# Side-chain substitutions in a minibinder against a RhuM family protein

The target was a RhuM family protein from Bacteroidota, possibly a single domain of it, and the binder was a 75-residue minibinder.

Target sequence: NKLLWAISQNTAAELVYRRVDASLPLLGMKSYDKPKAKSVTKQEVSIAKNYLDENEIKLLGLLVEQYLAFAETMAQQQTPMYMKDWIARLDGILQLNGRELLTHAGKISHDSALKKSSAEFEKYKLKQAAIEKEQSLKEIEEDIKRLKK

Starting binder: MSREEYIEYLISRLKYYKGLAEEYARKYDPAAELLVDFIQYLIDTLENGEPINLDGVGYFVMFMDANEEYLKPPQ

Computed backbone of the complex, before any changes:
């Protein structure tokens, strides 16, 4: 929750609940980049990272690279690092990049987010099946017209 | 070591350190959840085959390995 809040000002549950929408392409998952994305799964719809917009996912990637670079630097220094030091460094990277940290639990429960994502997935699945059936029928109709000429 | 074997190794080590951070978050300081989220991001990225700086993840794991005793709860 803390990392996603720093990027988007939403907890994981808030991202899913607020952004899942069966009327949108890929249920509103803007950073969903799996090859052959036409086979969207129910599990993927519940993953909050998939709802980050393009700028948010780019920022997340850049912050991750900063922390990985710090880890490499620190390995060269051979200074003991306790759990609190690892946390403090990650927090410091977020602060250097102007990101705020979550200080409260958020407004949306995990259960509510899961219920909504499941419901929107069912609506989306029905809509995609109907669209694919309609397109197939149009292609058959065009083929028949060519044969009648 | 093949690239696929190396990735599986990294995932295994990351899951171990995720567990240590989760325990720390529960028992000592919920701020450790930030590190849990970071490690989970790395695991998900590797498991899904998404682009990532693999050498950087390797250094991260190696440095955590070097500090493993400092990441464990006091005995």
């Amino acid at each position: 929750n803390k990392l996603l809040w720093a990027i988007s000002q939403n907890t994981a549950a808030e991202l899913v609940y607020r952004r899942v929408d069966a009327s949108l392409p890929l249920l509103g998952m803007k950073s969903y980049d799996k090859p052959k994305a036409k086979s969207v799964t129910k599990q993927e719809v519940s993953i909050a990272k998939n709802y980050l917009d393009e700028n948010e996912i780019k920022l997340l990637g850049l912050l991750v690279e900063q922390y990985l670079a710090f880890a490499e630097t620190m390995a060269q220094q051979q200074t003991p690092m306790y759990m609190k030091d690892w946390i403090a460094r990650l927090d410091g990277i977020l602060q250097l990049n102007g990101r705020e940290l979550l200080t409260h639990a958020g407004k949306i429960s995990h259960d509510s987010a899961l219920k909504k994502s499941s419901a929107e997935f069912e609506k989306y699945k029905l809509k995609q099946a109907a669209i694919e059936k309609e397109q197939s029928l149009k292609e058959i109709e065009e083929d028949i017209k060519r044969l009648k000429k | 070591m093949s690239r696929e074997e190396y990735i599986e190794y990294l995932i295994s080590r990351l899951k171990y350190y995720k567990g240590l951070a989760e325990e720390y978050a529960r028992k000592y300081d919920p701020a450790a959840e930030l590190l849990v989220d970071f490690i989970q991001y790395l695991i998900d990225t590797l498991e899904n085959g998404e682009p990532i700086n693999l050498d950087g993840v390797g250094y991260f794991v190696m440095f955590m390995d070097a500090n493993e005793e400092y990441l464990k709860p006091p005995q």

The site was largely helical. It included a hydrophobic surface formed by target V64, Y67, L68, W86, I87 and L90, the loop from T79 to Y82, and the target's N-terminus. The binder faced it mainly with helices 2 and 3.

All structures and binding changes here were computed, not measured. Each mutant was compared with the parent sequence, meaning the best design up to that point. Substituted positions always belong to the binder.

## N67F

The first mutant changed N to F at position 67, in helix 3, where asparagine lay against target M81 and hydrogen-bonded to its backbone. Predicted affinity held about steady, and the parent sequence was kept. The ring rested on target Q78 and P80 instead, perhaps making up for the lost bond.

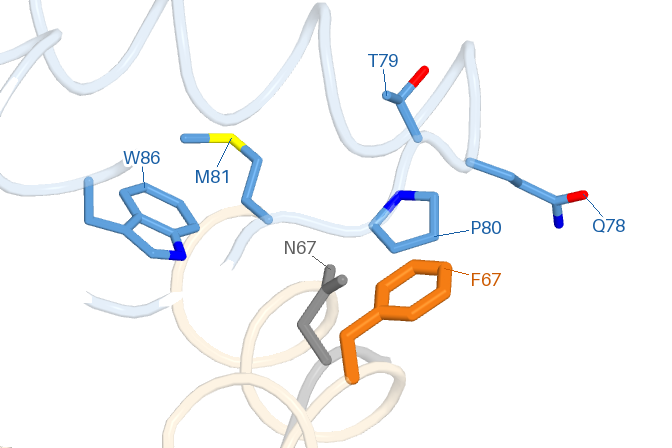
N67F with target Q78, T79, P80, M81 and W86, showing the old side chain in gray, the new one in orange and target residues in blue. Here and below, any dashes link polar atoms that lie close in one sampled model; a bond that most other predictions lack is treated as absent in the text.

## L35F, Y59F and M64Y

The substitutions were L to F at position 35, Y to F at 59 and M to Y at 64. The old residues touched target Y67, E72 and W86, respectively. The binder was predicted to bind more loosely, and the mutant was dropped. Those contacts survived, and F35 also reached target M83 and W86, but binder F60 lost target Y67 and A71. The extra bulk may have disturbed neighboring packing.

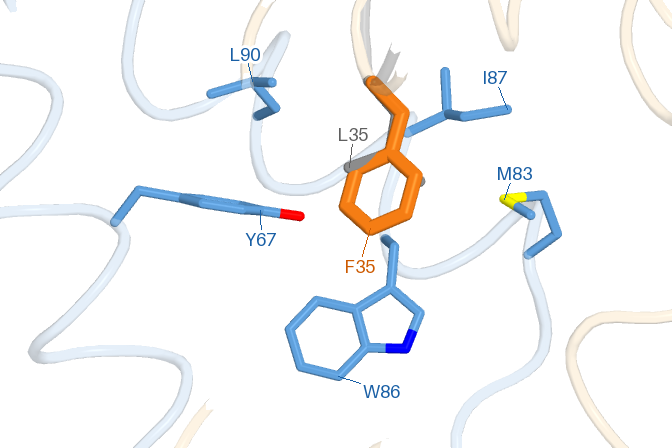
L35F with target Y67, M83, W86, I87 and L90.

## A31W, L34Y and F60W

This mutant changed A to W at position 31, L to Y at 34 and F to W at 60. A31 grazed target K2 and I87, L34 nestled among K2, L3, L90, D91 and L94, and F60 covered Y67, L68, A71 and W86. Modelled recognition of the target was severely impaired, so the parent sequence stayed. W31 and Y34 reached target L101, but Y34 lost L3 and D91, and W60 lost Y67. Together the larger rings probably fitted the surface poorly.

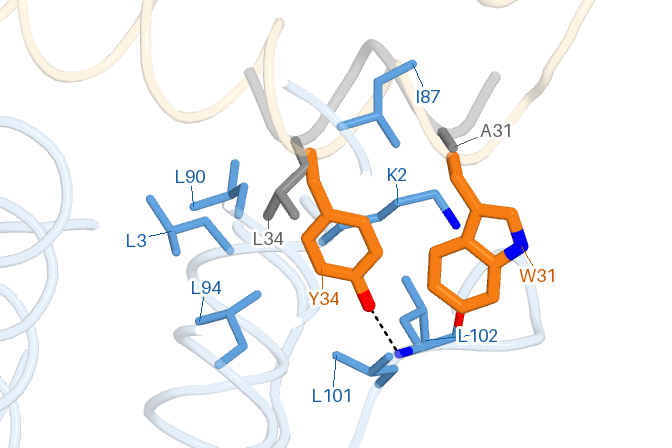
L34Y and A31W with target K2, L3, I87, L90, L94, L101 and L102.

## Y24L, F38L and G56E

Here the substitutions were Y to L at position 24, F to L at 38 and G to E at 56. Y24 contacted target M83 and I87, F38 spanned V64, Y67, L68 and L90, and G56 skimmed L68. The mutant was predicted to bind far more loosely and was discarded. L24 lost target I87, L38 lost V64 and L68, and E56 sat near the acidic E65 and E72. Thinner packing and charge repulsion could both have contributed.

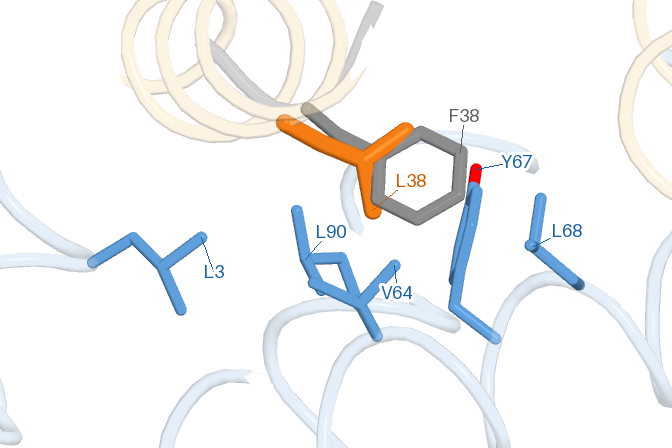
F38L with target L3, V64, Y67, L68 and L90.

## Y41H, E50R and F63Q

This mutant changed Y to H at position 41, E to R at 50 and F to Q at 63. Y41 lay on target K49, L60 and V64, the loop residue E50 sat near the like-charged D33, and F63 touched M74, A75, M81 and W86. The substitutions enhanced predicted affinity, and the mutant became the parent sequence.

R50 formed a salt bridge with target D33, and Q63 hydrogen-bonded to the A75 backbone. H41 kept only target L60, while binder D44 gained a salt bridge with target K49. Turning repulsion into attraction was a plausible source of the gain, although no substitution was tested separately.

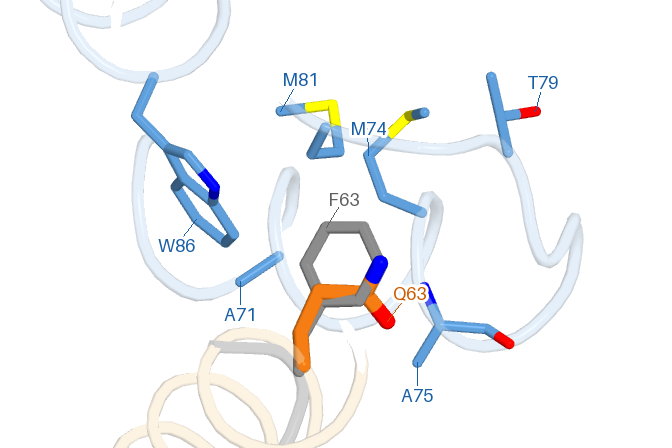
F63Q with target A71, M74, A75, T79, M81 and W86.

## Q63A

Next came Q to A at position 63, removing the amide bonded to the backbone of target A75. Predicted affinity barely moved, and glutamine was retained. Alanine still touched target M74, A75 and W86, which suggested that the hydrogen bond contributed little.

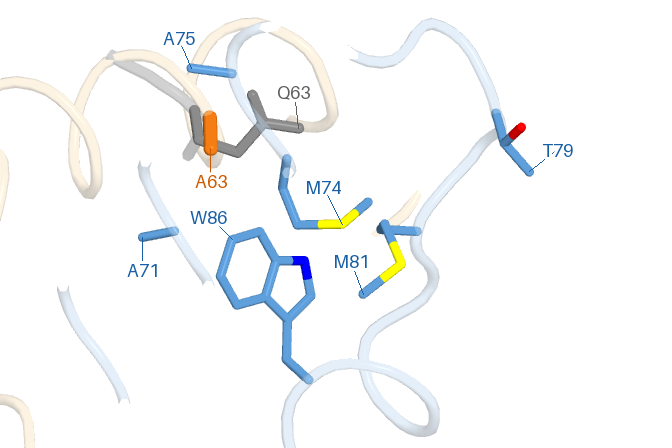
Q63A with target A71, M74, A75, T79, M81 and W86.

## L20T, F38W and G56Y

The substitutions were L to T at position 20, F to W at 38 and G to Y at 56. L20 brushed target M83, F38 rested on V64, Y67 and L90, and G56 was just within reach of L68. With these in place, the binder was expected to bind much more weakly, and none was kept. W38 added target L3 and L63, and Y56 settled on L68 and A69, but binder A21 and A32 lost M83 and I87, respectively. The larger rings may have shifted the binder on its site.

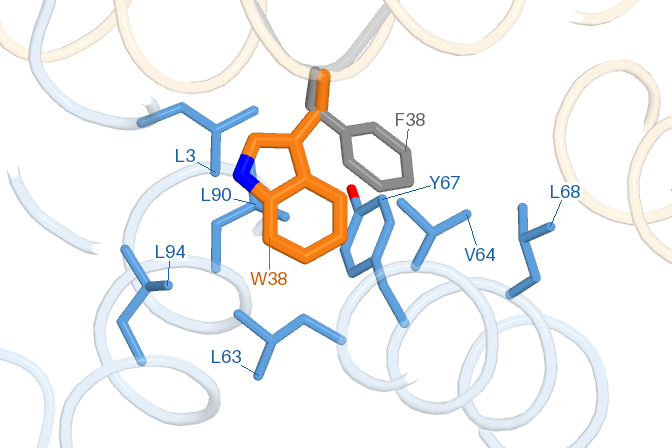
F38W with target L3, L63, V64, Y67, L68, L90 and L94.

## L71R

This mutant changed L to R at position 71, where leucine leaned on target M83 near the end of helix 3. Per the model, recognition probably remained intact, and the parent sequence stood. Arginine only grazed M83, so close packing here appeared dispensable.

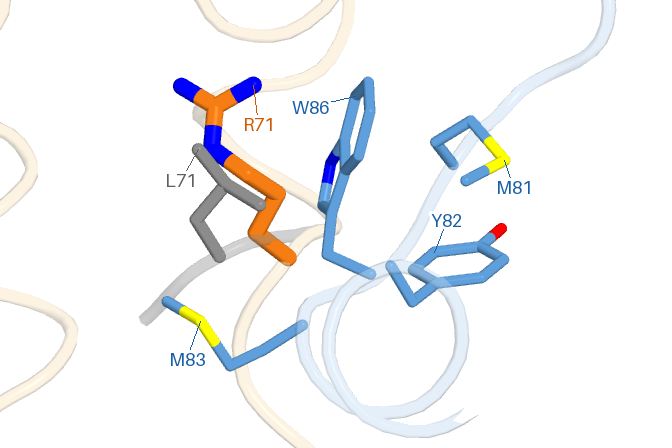
L71R with target M81, Y82, M83 and W86.

## L34F, Q63R and L71I

The substitutions were L to F at position 34, Q to R at 63 and L to I at 71. L34 sat between the target's N-terminus and its L90 and L94, Q63 touched M74, A75 and W86, and L71 touched M83. Binding was predicted to loosen, and the mutant was set aside. F34 kept the leucine's partners and R63 bonded to the target T79 backbone, but I71 had no stable contact. Binder D37 lost its hold on target L3, possibly because the nearby ring crowded it.

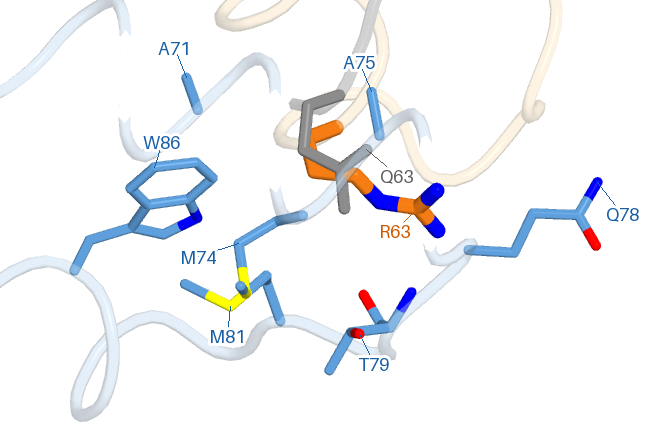
Q63R with target A71, M74, A75, Q78, T79, M81 and W86.

## V57I

This mutant changed V to I at position 57, in light contact with target L68. The substitution was neutral for predicted affinity and was not carried forward. Isoleucine touched L68 just as lightly, so its extra carbon apparently found little to bury against.

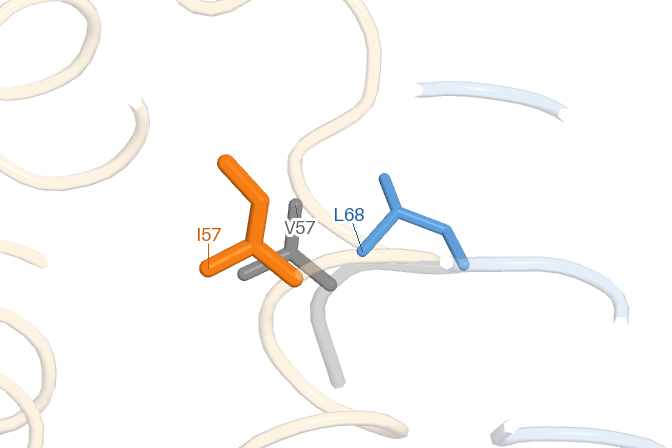
V57I with target L68.

## L34F, M64E and Y70I

Here the substitutions were L to F at position 34, M to E at 64 and Y to I at 70. L34 occupied its site by target L3, L90 and L94, and M64 lay on W86. Y70 covered target P80 and Y82 and shared a backbone hydrogen bond with M83. Predicted affinity fell sharply, and the mutant was rejected. No reliable bound arrangement emerged, leaving no contacts to explain the loss. Burying a carboxylate against target W86 was one possible cost.

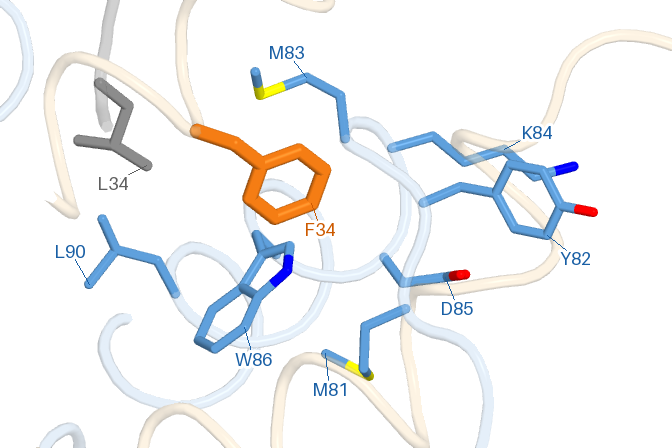
L34F, with the mutant laid onto the parent's pose, and target M81, Y82, M83, K84, D85, W86 and L90.

## A21N, L35Y and D37N

This mutant changed A to N at position 21, L to Y at 35 and D to N at 37. A21 touched target M83, L35 touched Y67, and D37 hydrogen-bonded to the backbone of N1, K2 and L3. The binder was predicted to bind far more loosely, so the parent sequence remained. Its placement was too uncertain to assign contacts. In principle, asparagine at 37 would accept backbone hydrogen bonds less well than aspartate, and the other substitutions could have crowded hydrophobic packing.

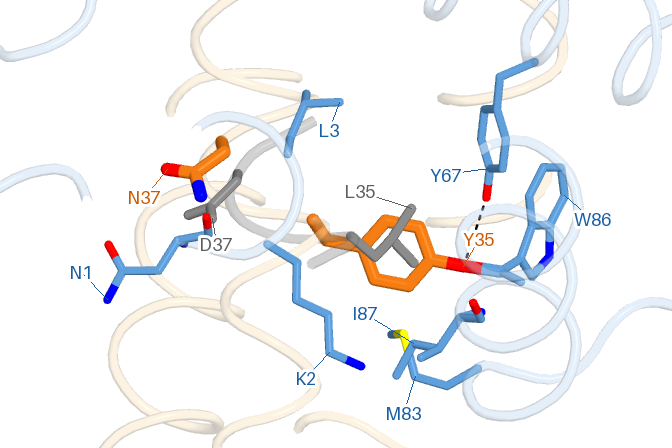
L35Y and D37N with target N1, K2, L3, Y67, M83, W86 and I87.

## A32M, F38M and H41F

The substitutions, all in helix 2, were A to M at position 32, F to M at 38 and H to F at 41. A32 touched target I87, F38 touched V64, Y67 and L90, and H41 touched L60. Modelled recognition deteriorated greatly, and the mutant was dropped. M38 kept the same partners, M32 added target M83 and F41 added V64. However, binder D37 lost its bonds to the target K2 and L3 backbone, so the added packing may have displaced polar contacts.

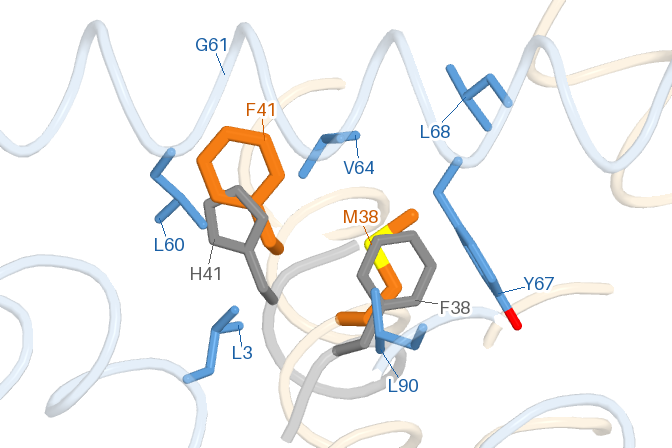
F38M and H41F with target L3, L60, G61, V64, Y67, L68 and L90.

## F60M

This mutant changed F to M at position 60, where the ring lay on target Y67, L68, A71 and W86. The binder was predicted to bind tighter, and the mutant became the parent sequence. Methionine kept all those partners. Meanwhile binder L35 moved from target Y67 to I87 and L90, and binder L42 reached target V64. A slimmer, flexible side chain may have let helix 2 settle better against the target.

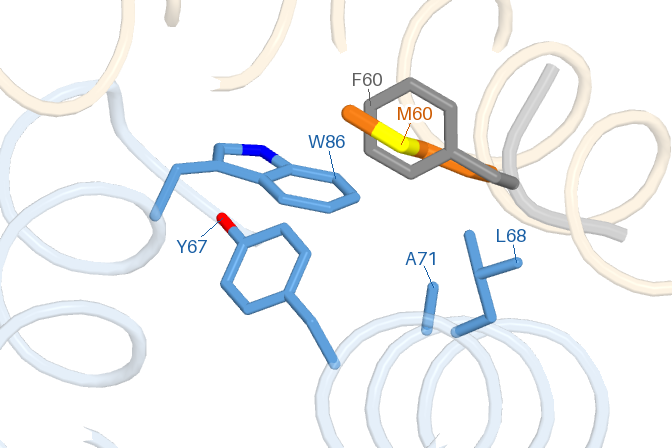
F60M with target Y67, L68, A71 and W86.

## G58E, N67L and Y70E

The substitutions were G to E at position 58, N to L at 67 and Y to E at 70. G58 had no regular target partner. N67 touched target P80 and M81, bonding to the M81 backbone, and Y70 covered P80, M81 and Y82. The combination was neutral for predicted affinity and was not kept. E58 stayed clear of the target, L67 gave up the hydrogen bond but added target Y82, and E70 kept only Y82. This edge of the interface seemed accommodating.

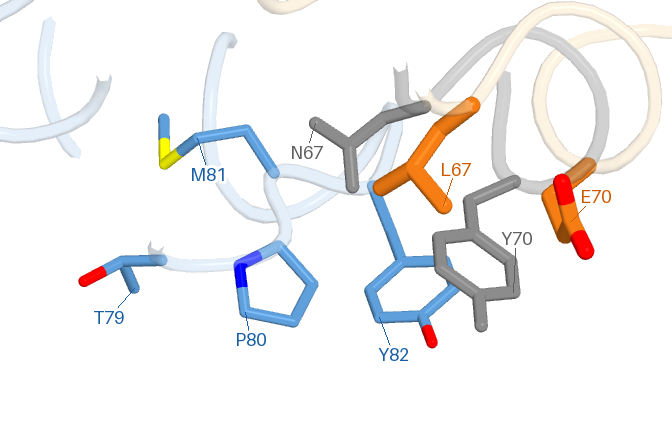
N67L and Y70E with target T79, P80, M81 and Y82.

## Y70E

The substitution of Y to E at position 70 was then made alone, removing the ring from target P80, M81 and Y82. Computed affinity stayed level, and tyrosine was retained. Glutamate again touched only Y82, implying that the ring's wider coverage mattered little.

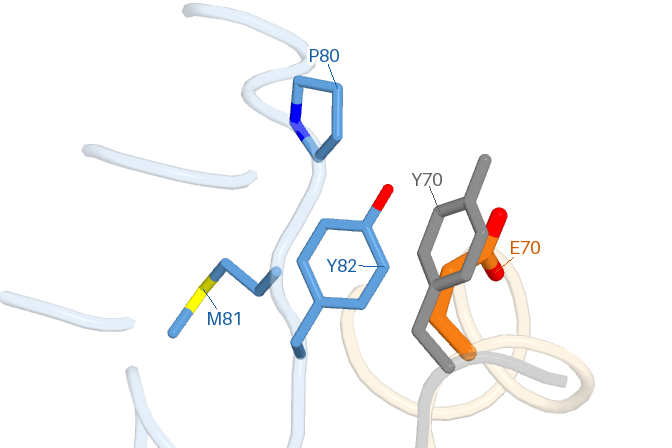
Y70E with target P80, M81 and Y82.

## V36A

This mutant changed V to A at position 36, a helix 2 residue without lasting target contact. The binder was expected to bind as before, and the parent sequence was unchanged. Alanine also stayed off the target, which probably explained the tolerance.

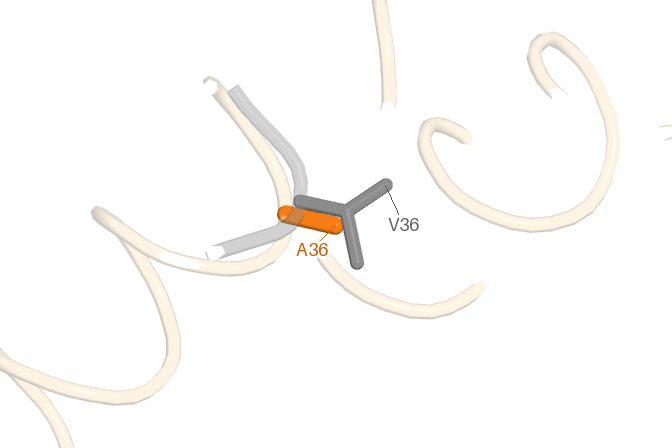
V36A, with no target residue close enough to be drawn.

## L20M, Y59H and Y70M

The substitutions were L to M at position 20, Y to H at 59 and Y to M at 70. L20 skimmed target M83, Y59 lay on E72, and Y70 covered P80, M81 and Y82. Per the model, recognition was probably preserved, and none was carried forward. Each new residue kept its predecessor's partners, and M70 added a backbone hydrogen bond with target M83. These peripheral contacts apparently did not require one particular side chain.

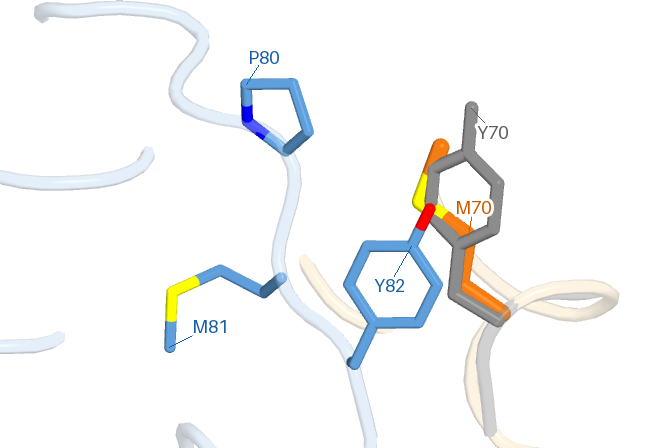
Y70M with target P80, M81 and Y82.

## Y24I, L34W and G56I

This mutant changed Y to I at position 24, L to W at 34 and G to I at 56. Y24 touched target M83 and I87, L34 touched K2, L3, L90 and L94, and G56 grazed L68. Binding was predicted to be far looser, and the mutant was discarded. W34 added target I87 and a hydrogen bond to D91, and I56 pressed on L68. However, I24 and binder A32 both lost target I87, and binder D37 lost its bond to the target K2 backbone. Bulk at 34 or 56 may have unseated the binder.

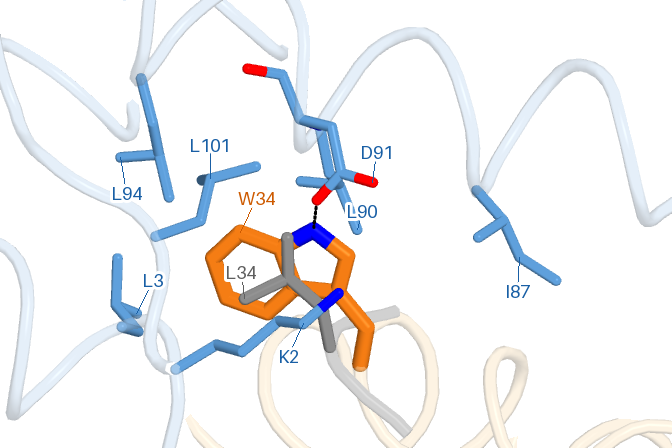
L34W with target K2, L3, I87, L90, D91, L94 and L101.

## What the predictions favored

The best design carried Y41H, E50R, F63Q and F60M. It was predicted to bind far better than the starting binder, with a confidently modelled interface.

Final binder: MSREEYIEYLISRLKYYKGLAEEYARKYDPAAELLVDFIQHLIDTLENGRPINLDGVGYMVMQMDANEEYLKPPQ

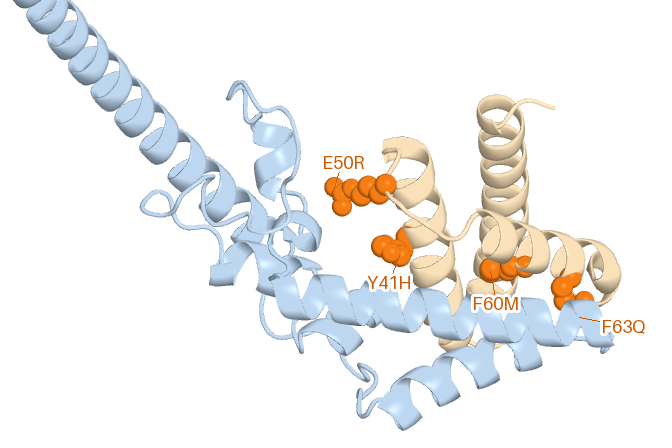
The final complex, with the target in pale blue, the binder in pale orange and the side chains that differ from the start as orange spheres.

The predictions favored a hydrophobic core of closely fitted side chains. Binder L34 sat by target L3, L90 and L94, L35 by I87 and L90, F38 by V64, Y67 and L90, and M64 on W86. Binder A21, Y24 and A32 covered target M83 and I87. The only gain traced to a single substitution was methionine in place of phenylalanine at position 60, against target Y67, L68, A71 and W86.

Around this core, the favored design had complementary polar groups: binder D37 at the target's N-terminal backbone, H41 and D44 at target K49, and arginine at position 50 opposite target D33. Binder positions 36, 57, 63, 67, 70 and 71 each tolerated a single substitution without gain, and 20, 58 and 59 did so in combination.

The predictions argued against aromatic rings at 34 or 35, replacing F38, Y24 or M64, and adding a side chain at G56. Every such mutant fared worse, though each carried several substitutions, so individual blame remained uncertain. Overall, good fit and matched charges appeared to count for more than added bulk.